Variants of a nanobody against a Phaeobacter carrier domain-containing protein

The starting design was a nanobody (VHH) modelled against a largely helical face of a carrier domain-containing protein from Phaeobacter. Every structure and every effect on binding described here came from computation, not experiment.

Target sequence: MTDHQSIVRDALQGIGLGPERVEAALNGSPIYGVSGLLNSLELVQFVTELGEVTRIDPTEFLSVGESGLNTVVSGISSLCGFLETRMCLPEGV

Starting design: QLQLVESGGGLVQAGGSLRLSCTASGSTSVMGWFRQGPGKEREFVAVIVIRTGLTYYVDSVKGRFTISRDNAKNTLYLQMNSLKSEDTAVYYCAALQNGGSDHEIYWGKGTRVTVSS

Computed backbone of the complex, before any changes:
């Protein structure tokens, strides 16, 4: 089985986050949103990296609401849950 | 550090078009456009990831605005068509520097777009 946290770590490192902030994200610090580790531009870069590795369309990680970008990537638990759902279930049965 | 210079703003009638430009002084990993309307917070408009060409737009501009980049000129464009009065704002270019400090967004000074009815 794919280690979802390792996928997330690699993507965070791939956009240039330093080791302290990578570990903070993996330890539950918010990734995006109020007090989140990523700004809007880093978020887009991050979901692009995730999409390439997971073969998920990057737009599935994002939704845009009234106040700007809203994403499933608000924290490590929600993100890993989303990856588990999308990567374990084939698209279109 | 990284400097961004916008141009192309102006006054245009509703239904019209404008093309904004933003030239970066150095290598970027992500570039985008934000806007701030009168009395409002700065909001996301469009973004392009330089390495992959992935683009993403706020719903209110999909189908009307196109973000693109000229790699040789290190220049970002926003083609704005079918403009509406609600598009009136100061438009800011934003970028992440390649190999730069984590999380620092570089901003241009902005270019004003006014859409009259």

Numbering is sequential along each chain and follows no antibody scheme. Residues belong to the binder unless marked as the target's.

V30, F34, L96 and I105 gathered around target L41, while V47, V49 and T52 covered target V44 and T48 along the same helix. R51 formed salt bridges with target E49 and E52. On one flank, Y56, V58 and F44 met the target stretch from T59 to L69. On the other, H103 hydrogen-bonded to target R21, N39 and E42. This design was the initial reference, and edits were carried forward only when a variant outranked the reference and replaced it.

The likely effect of H103W/I105L, written here as H103→W/I105→L, was weaker binding. H103 had hydrogen-bonded to target R21 and E42, and I105 had rested against target N39 and L41. The variant could not be placed reliably. Tryptophan may have been too bulky for this polar site, but neither edit was tested alone.

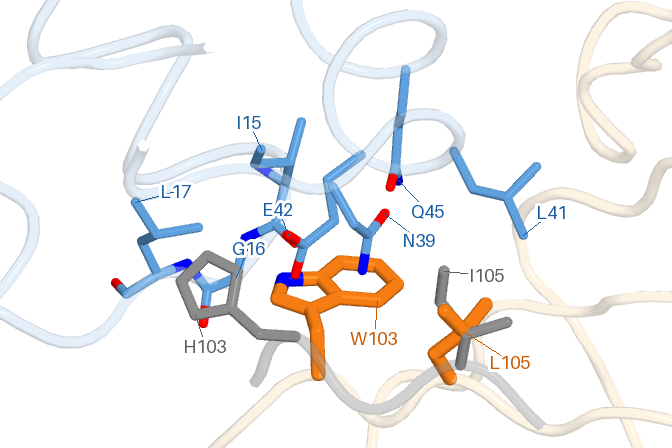
H103→W/I105→L laid onto the reference pose near target N39, L41 and E42, with old side chains gray, new ones orange and target residues blue. Throughout, dashed lines are the polar contacts of just the one model drawn; some don't hold up in repeat predictions, and the text doesn't count them.

Variant A95→W brought a predicted loss of affinity. A95 had only grazed target L41, and no dependable binding mode emerged with tryptophan. With other binder side chains already surrounding that leucine, there was probably little room for an indole ring.

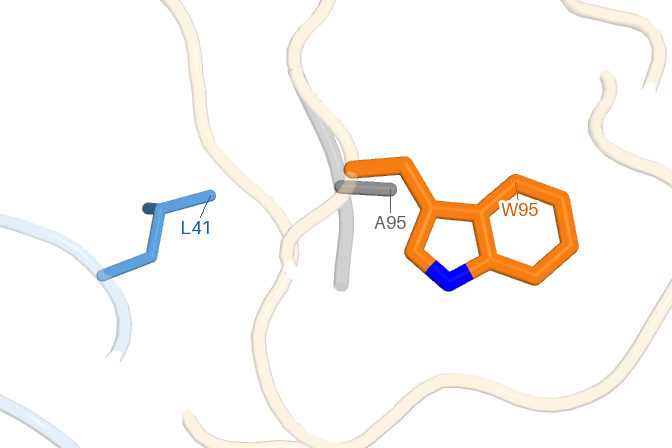
A95→W laid onto the reference pose beside target L41.

The S29→G variant's computed affinity sank below that of the reference. S29 had lightly touched target Q45, and the variant's placement was uncertain. So faint a contact explained little, although glycine may have made the loop more flexible.

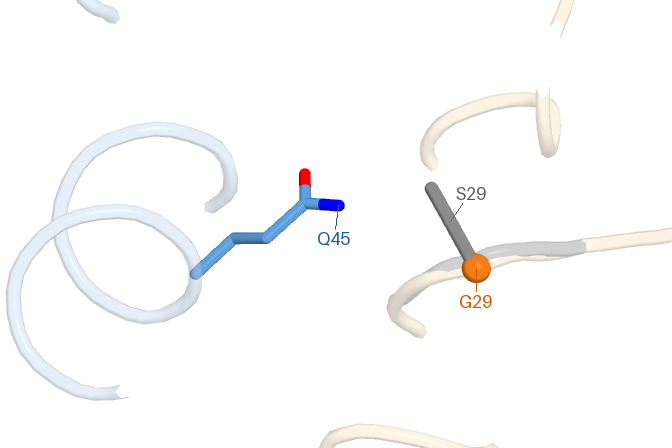
S29→G laid onto the reference pose beside target Q45.

The binder was changed by D102→S/H103→N, and predicted binding was impaired. D102 had hydrogen-bonded to the backbone of target G18, next to the polar network around H103. With both side chains replaced and no trustworthy pose, the loss could not be assigned to either.

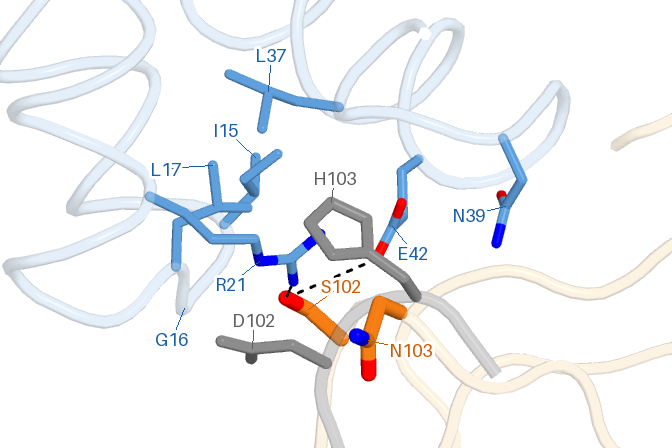
D102→S/H103→N near target L17, R21, N39 and E42.

Applied to this binder, G32→F/H103→V was predicted to be detrimental. G32 had made no lasting target contact, and the variant found no clear orientation. Valine could not supply the side-chain hydrogen bonds of H103, and phenylalanine may have crowded the binder's own fold.

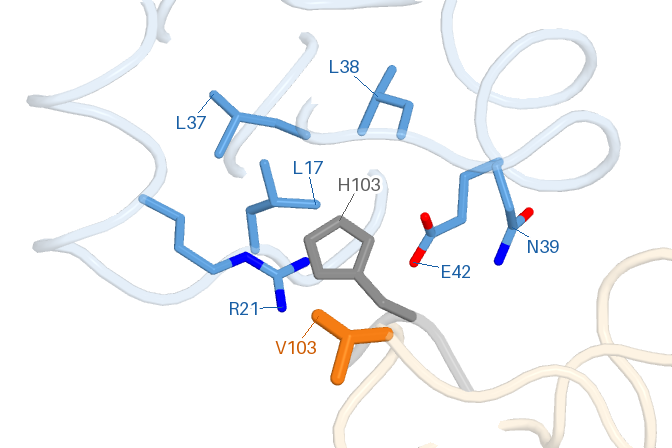
H103→V laid onto the reference pose near target R21, N39 and E42.

When L54→F/G99→R was introduced, modelled binding improved greatly, and this variant became the reference. L54 had merely brushed target T48 and P58, whereas F54 lay against target V44, P58 and T59. The binder shifted, with H103 leaving target R21 and meeting target G16. Neither G99 nor R99 held a steady contact. The broader ring plausibly filled a nonpolar patch, though added positive charge may also have helped against this acidic target.

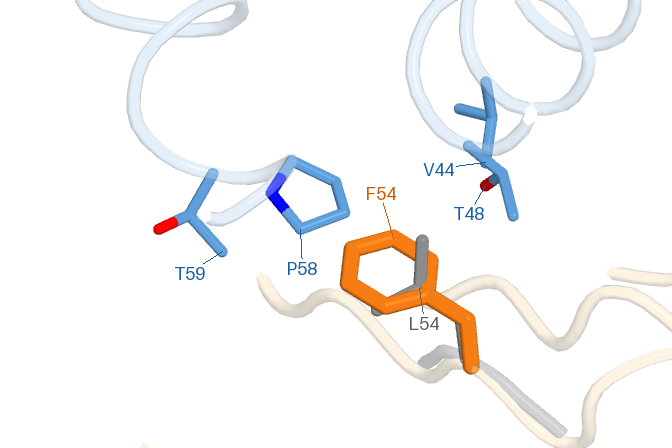
L54→F among target V44, T48, P58 and T59.

The expected effect of L96→V was weaker binding. Leucine had reached both target L41 and E42, but valine reached only the former. V47 gained contact with target L41, which apparently did not make up for the shorter side chain.

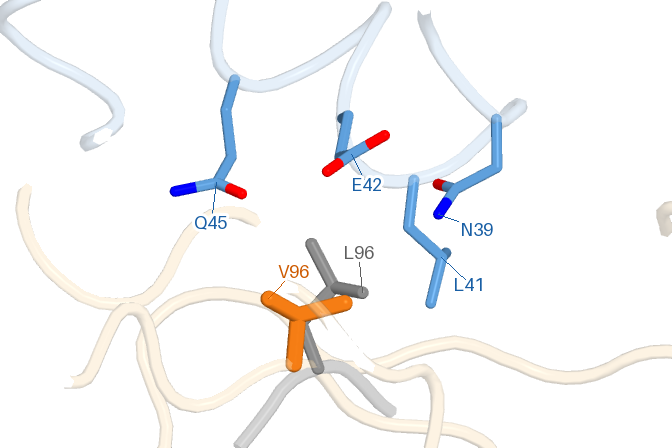
L96→V near target N39, L41, E42 and Q45.

Variant S29→Y/E104→H gave a large predicted loss of affinity. S29 and E104 had only skimmed target Q45 and N39, respectively, and no reliable complex was obtained after the change. Those light contacts did not explain the loss, though tyrosine may have been too large for position 29.

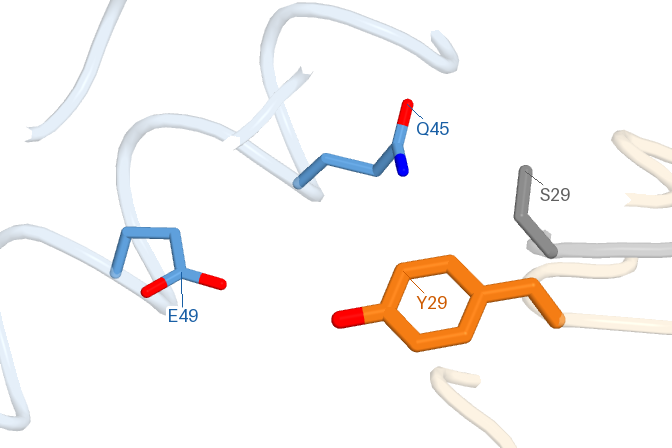
S29→Y near target Q45 and E49.

The R51→N/A94→Y variant's predicted affinity fell far below that of the reference. Its pose was unresolved, but short, neutral asparagine could not reproduce the salt bridges from R51 to target E49 and E52. Tyrosine also added bulk where A94 had scarcely reached target L41, so either edit could have been costly.

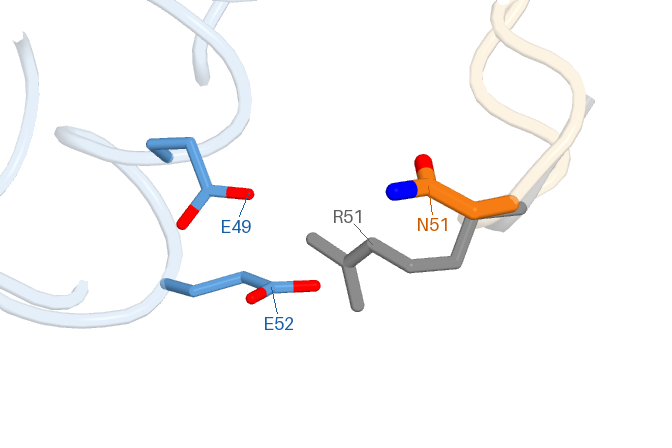
R51→N laid onto the reference pose opposite target E49 and E52.

The edits V30→Y/H103→L led to a severe impairment of computed binding. V30 had nestled against target L41 and Q45, and H103 had hydrogen-bonded to target E42. No convincing pose remained. Crowding at position 30 and a nonpolar leucine beside the target's carboxylate were both possible causes.

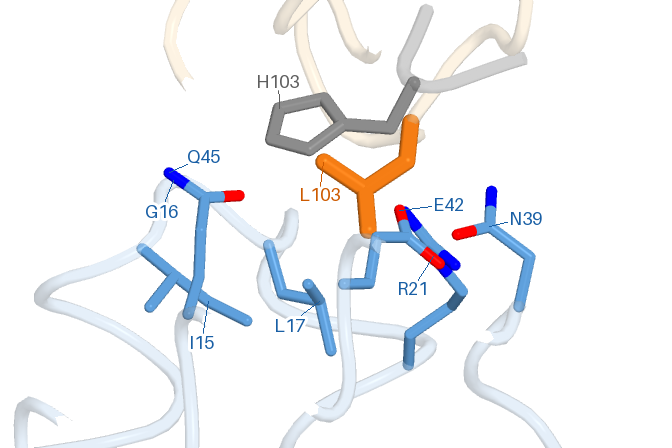
H103→L laid onto the reference pose near target G16, N39 and E42.

In this binder, V30→Y/F54→M was predicted to be highly detrimental. The variant could not be positioned with confidence. Flexible methionine replaced the ring that had covered target V44, P58 and T59, while tyrosine again replaced the valine beside target L41. The repeated loss cast suspicion on Y30 without isolating it.

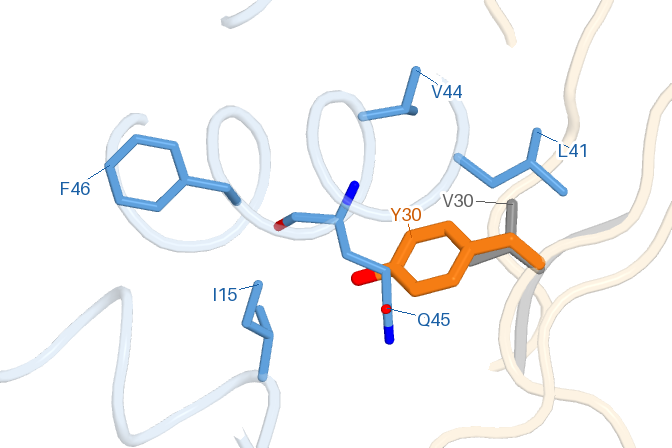
V30→Y laid onto the reference pose near target L41, V44 and Q45.

With H103→N introduced alone, predicted binding improved, and the edit was carried forward. Histidine had pressed against target G16 and E42 and hydrogen-bonded to target N39 and E42, whereas asparagine touched this region only lightly. Elsewhere, F44 met target L69 and Y56 met target V64 and L69, although V49 left target V44. The smaller polar residue may have let the opposite flank settle. Its earlier loss had come alongside D102→S and without F54 and R99, suggesting that context mattered.

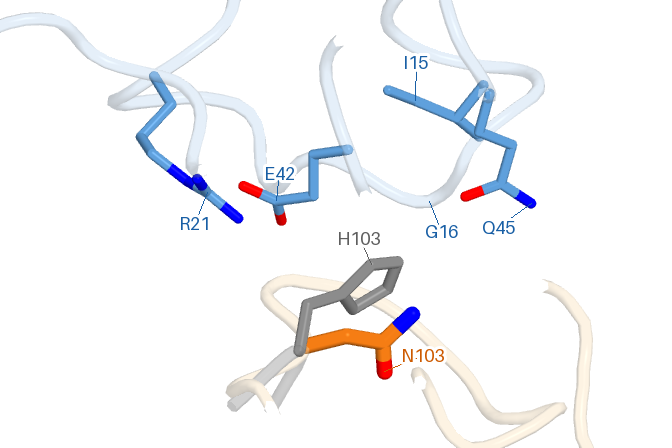
H103→N near target I15, G16, R21 and E42.

The predicted effect of V49→Q/R51→Y was much weaker binding. Q49 kept valine's contact with target T48, but Y51 held no steady contact in place of the salt bridges to target E49 and E52. Among other shifts, S29 gained a hydrogen bond to target Q45 and F44 left target L69. Lost charge pairing was the likeliest cause, though glutamine may have contributed.

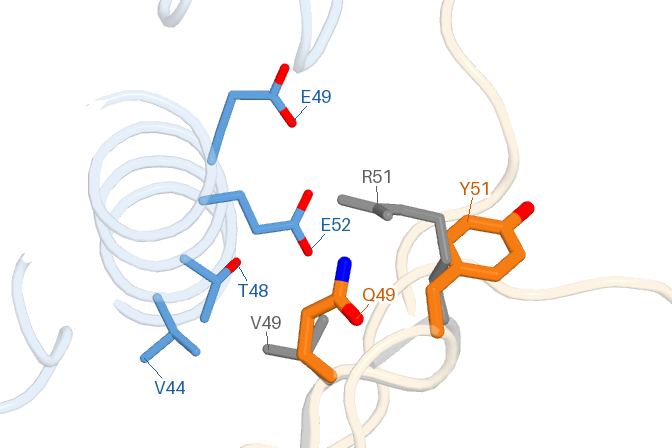
V49→Q/R51→Y near target V44, T48, E49 and E52.

Variant S29→F produced a large loss of computed affinity. Serine had just reached target Q45, and phenylalanine left the binder without a well-defined pose. This single edit supported the inference that position 29 had no room for an aromatic ring.

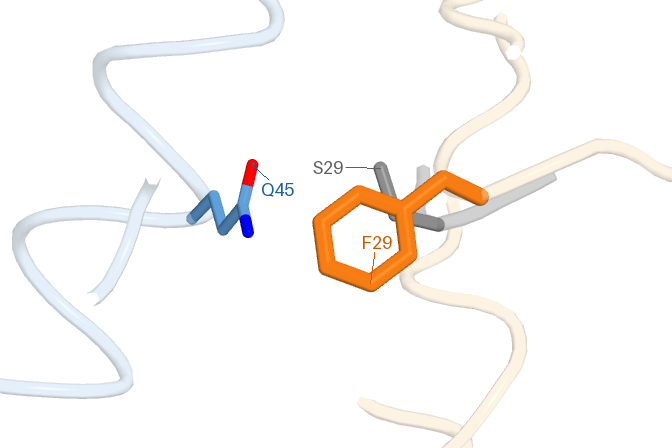
S29→F beside target Q45.

The R51→W/Y56→F variant's modelled affinity dropped far below that of the reference. W51 lost the salt bridges and found no stable partner. Y56 had spanned target T59, L62, V64 and L69, of which F56 retained only L62. R99 now paired with target E49, but a positive charge supplied from there apparently could not offset the combined losses.

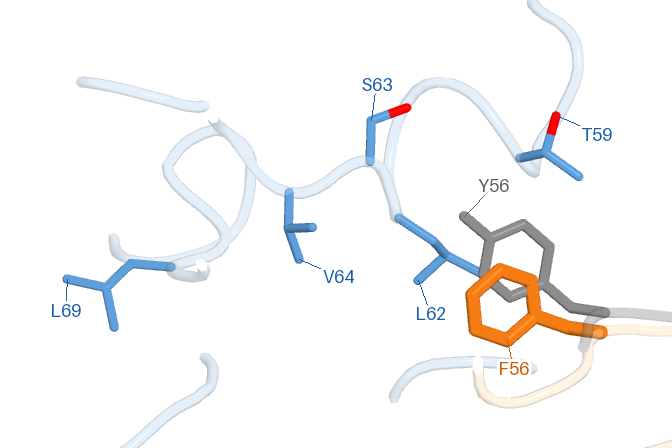
Y56→F near target T59, L62, V64 and L69.

The current reference was changed by S29→G, and predicted binding was impaired, as it had been in the starting design. Glycine grazed target Q45 just as serine had. Farther away, F34 gained target S40, but F44 lost target L69 and Y56 lost target V64 and L69. Serine may therefore have mattered through loop shape and the binder's overall seating.

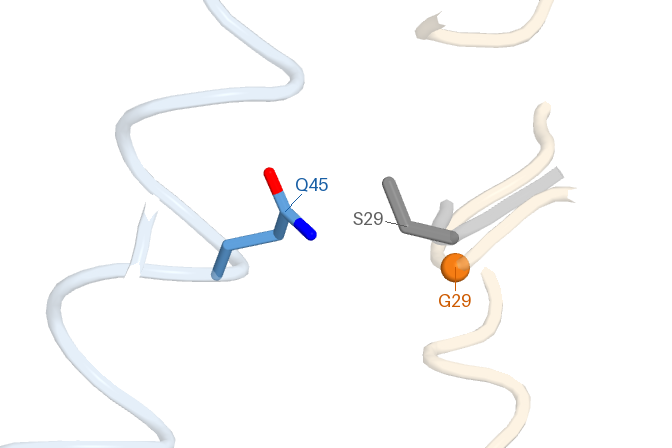
S29→G beside target Q45.

Applied to the reference, R51→T/S101→D was predicted to be strongly detrimental. S101 had only brushed target G16, while R51 had paired with target E49 and E52. No reliable pose was found, but the result matched every other variant that removed this arginine.

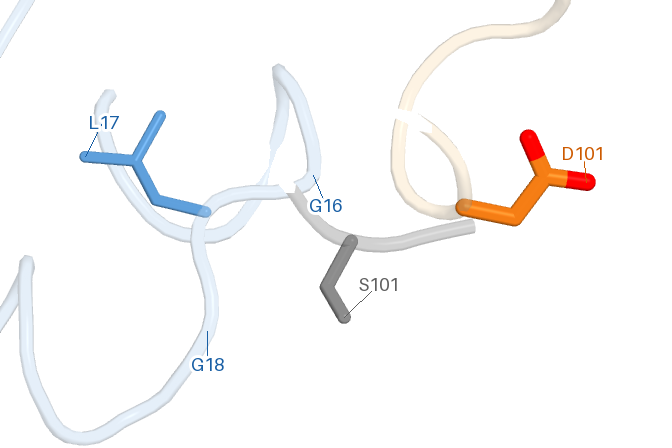
S101→D laid onto the reference pose near target G16, L17 and G18.

When F54→S was introduced, computed binding weakened sharply. F54 had covered target V44, P58, T59 and L62, and the serine variant had no settled placement. A small hydroxyl side chain presumably could not bury this mostly nonpolar patch.

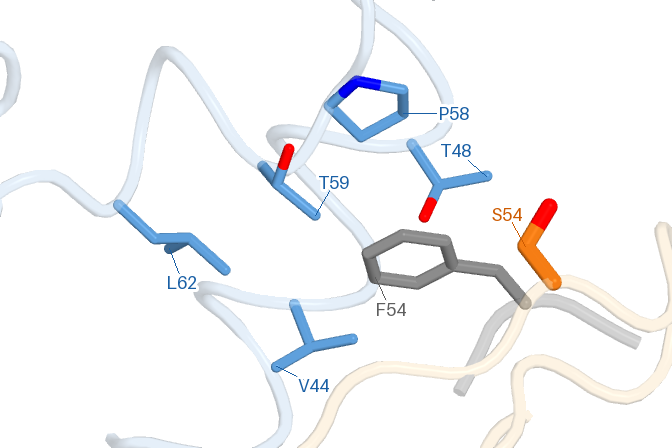
F54→S among target V44, T48, P58, T59 and L62.

The expected effect of S101→D/I105→T was stronger binding, and both edits were kept. I105 had leaned on target N39 and L41, whereas T105 hydrogen-bonded to target N39. D101 only skimmed target G16 and G18, while V49 regained target V44 and N103 met target G16. Pairing a hydroxyl with the target's amide was a plausible source of the gain, though the edits were not separated.

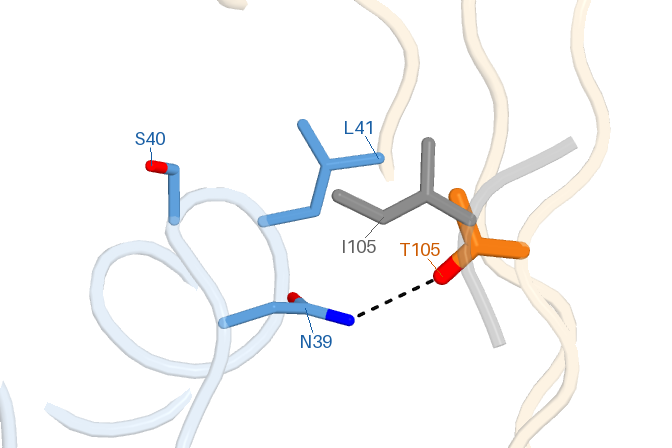
I105→T near target N39, S40 and L41.

This variant was the best overall, with predicted binding far better than that of the start. It carried L54→F/G99→R/S101→D/H103→N/I105→T.

Final design: QLQLVESGGGLVQAGGSLRLSCTASGSTSVMGWFRQGPGKEREFVAVIVIRTGFTYYVDSVKGRFTISRDNAKNTLYLQMNSLKSEDTAVYYCAALQNRGDDNETYWGKGTRVTVSS

Its interface was modelled with confidence. F54 lay across target V44, T48, P58, T59 and L62. On the polar flank, N98 and N103 hydrogen-bonded to the backbone of target I15, N103 also bonded to target E42, and D102 formed a salt bridge with target R21.

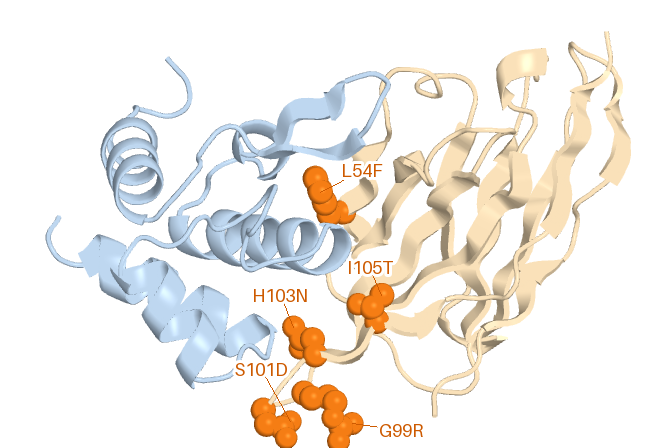
The whole final complex, with the target pale blue, the binder pale orange and side chains that differ from the start as orange spheres.

Against this target, the predictions favored a nonpolar center with matched polar edges. The center called for an aromatic ring at position 54, with V30, F34 and a full-length leucine at 96 around target L41, and with Y56 and F44 reaching toward target L69. At one edge, they favored arginine at 51 facing target E49 and E52. At the other, they favored compact polar residues, with asparagine at 103 near target E42 and threonine at 105, introduced alongside D101, near target N39. They disfavored glycine or an aromatic ring in place of S29, tryptophan at 95, and smaller side chains at 54 or 96. On the less direct evidence of paired edits, they also argued against removing R51, placing tyrosine at 30 or making position 103 hydrophobic.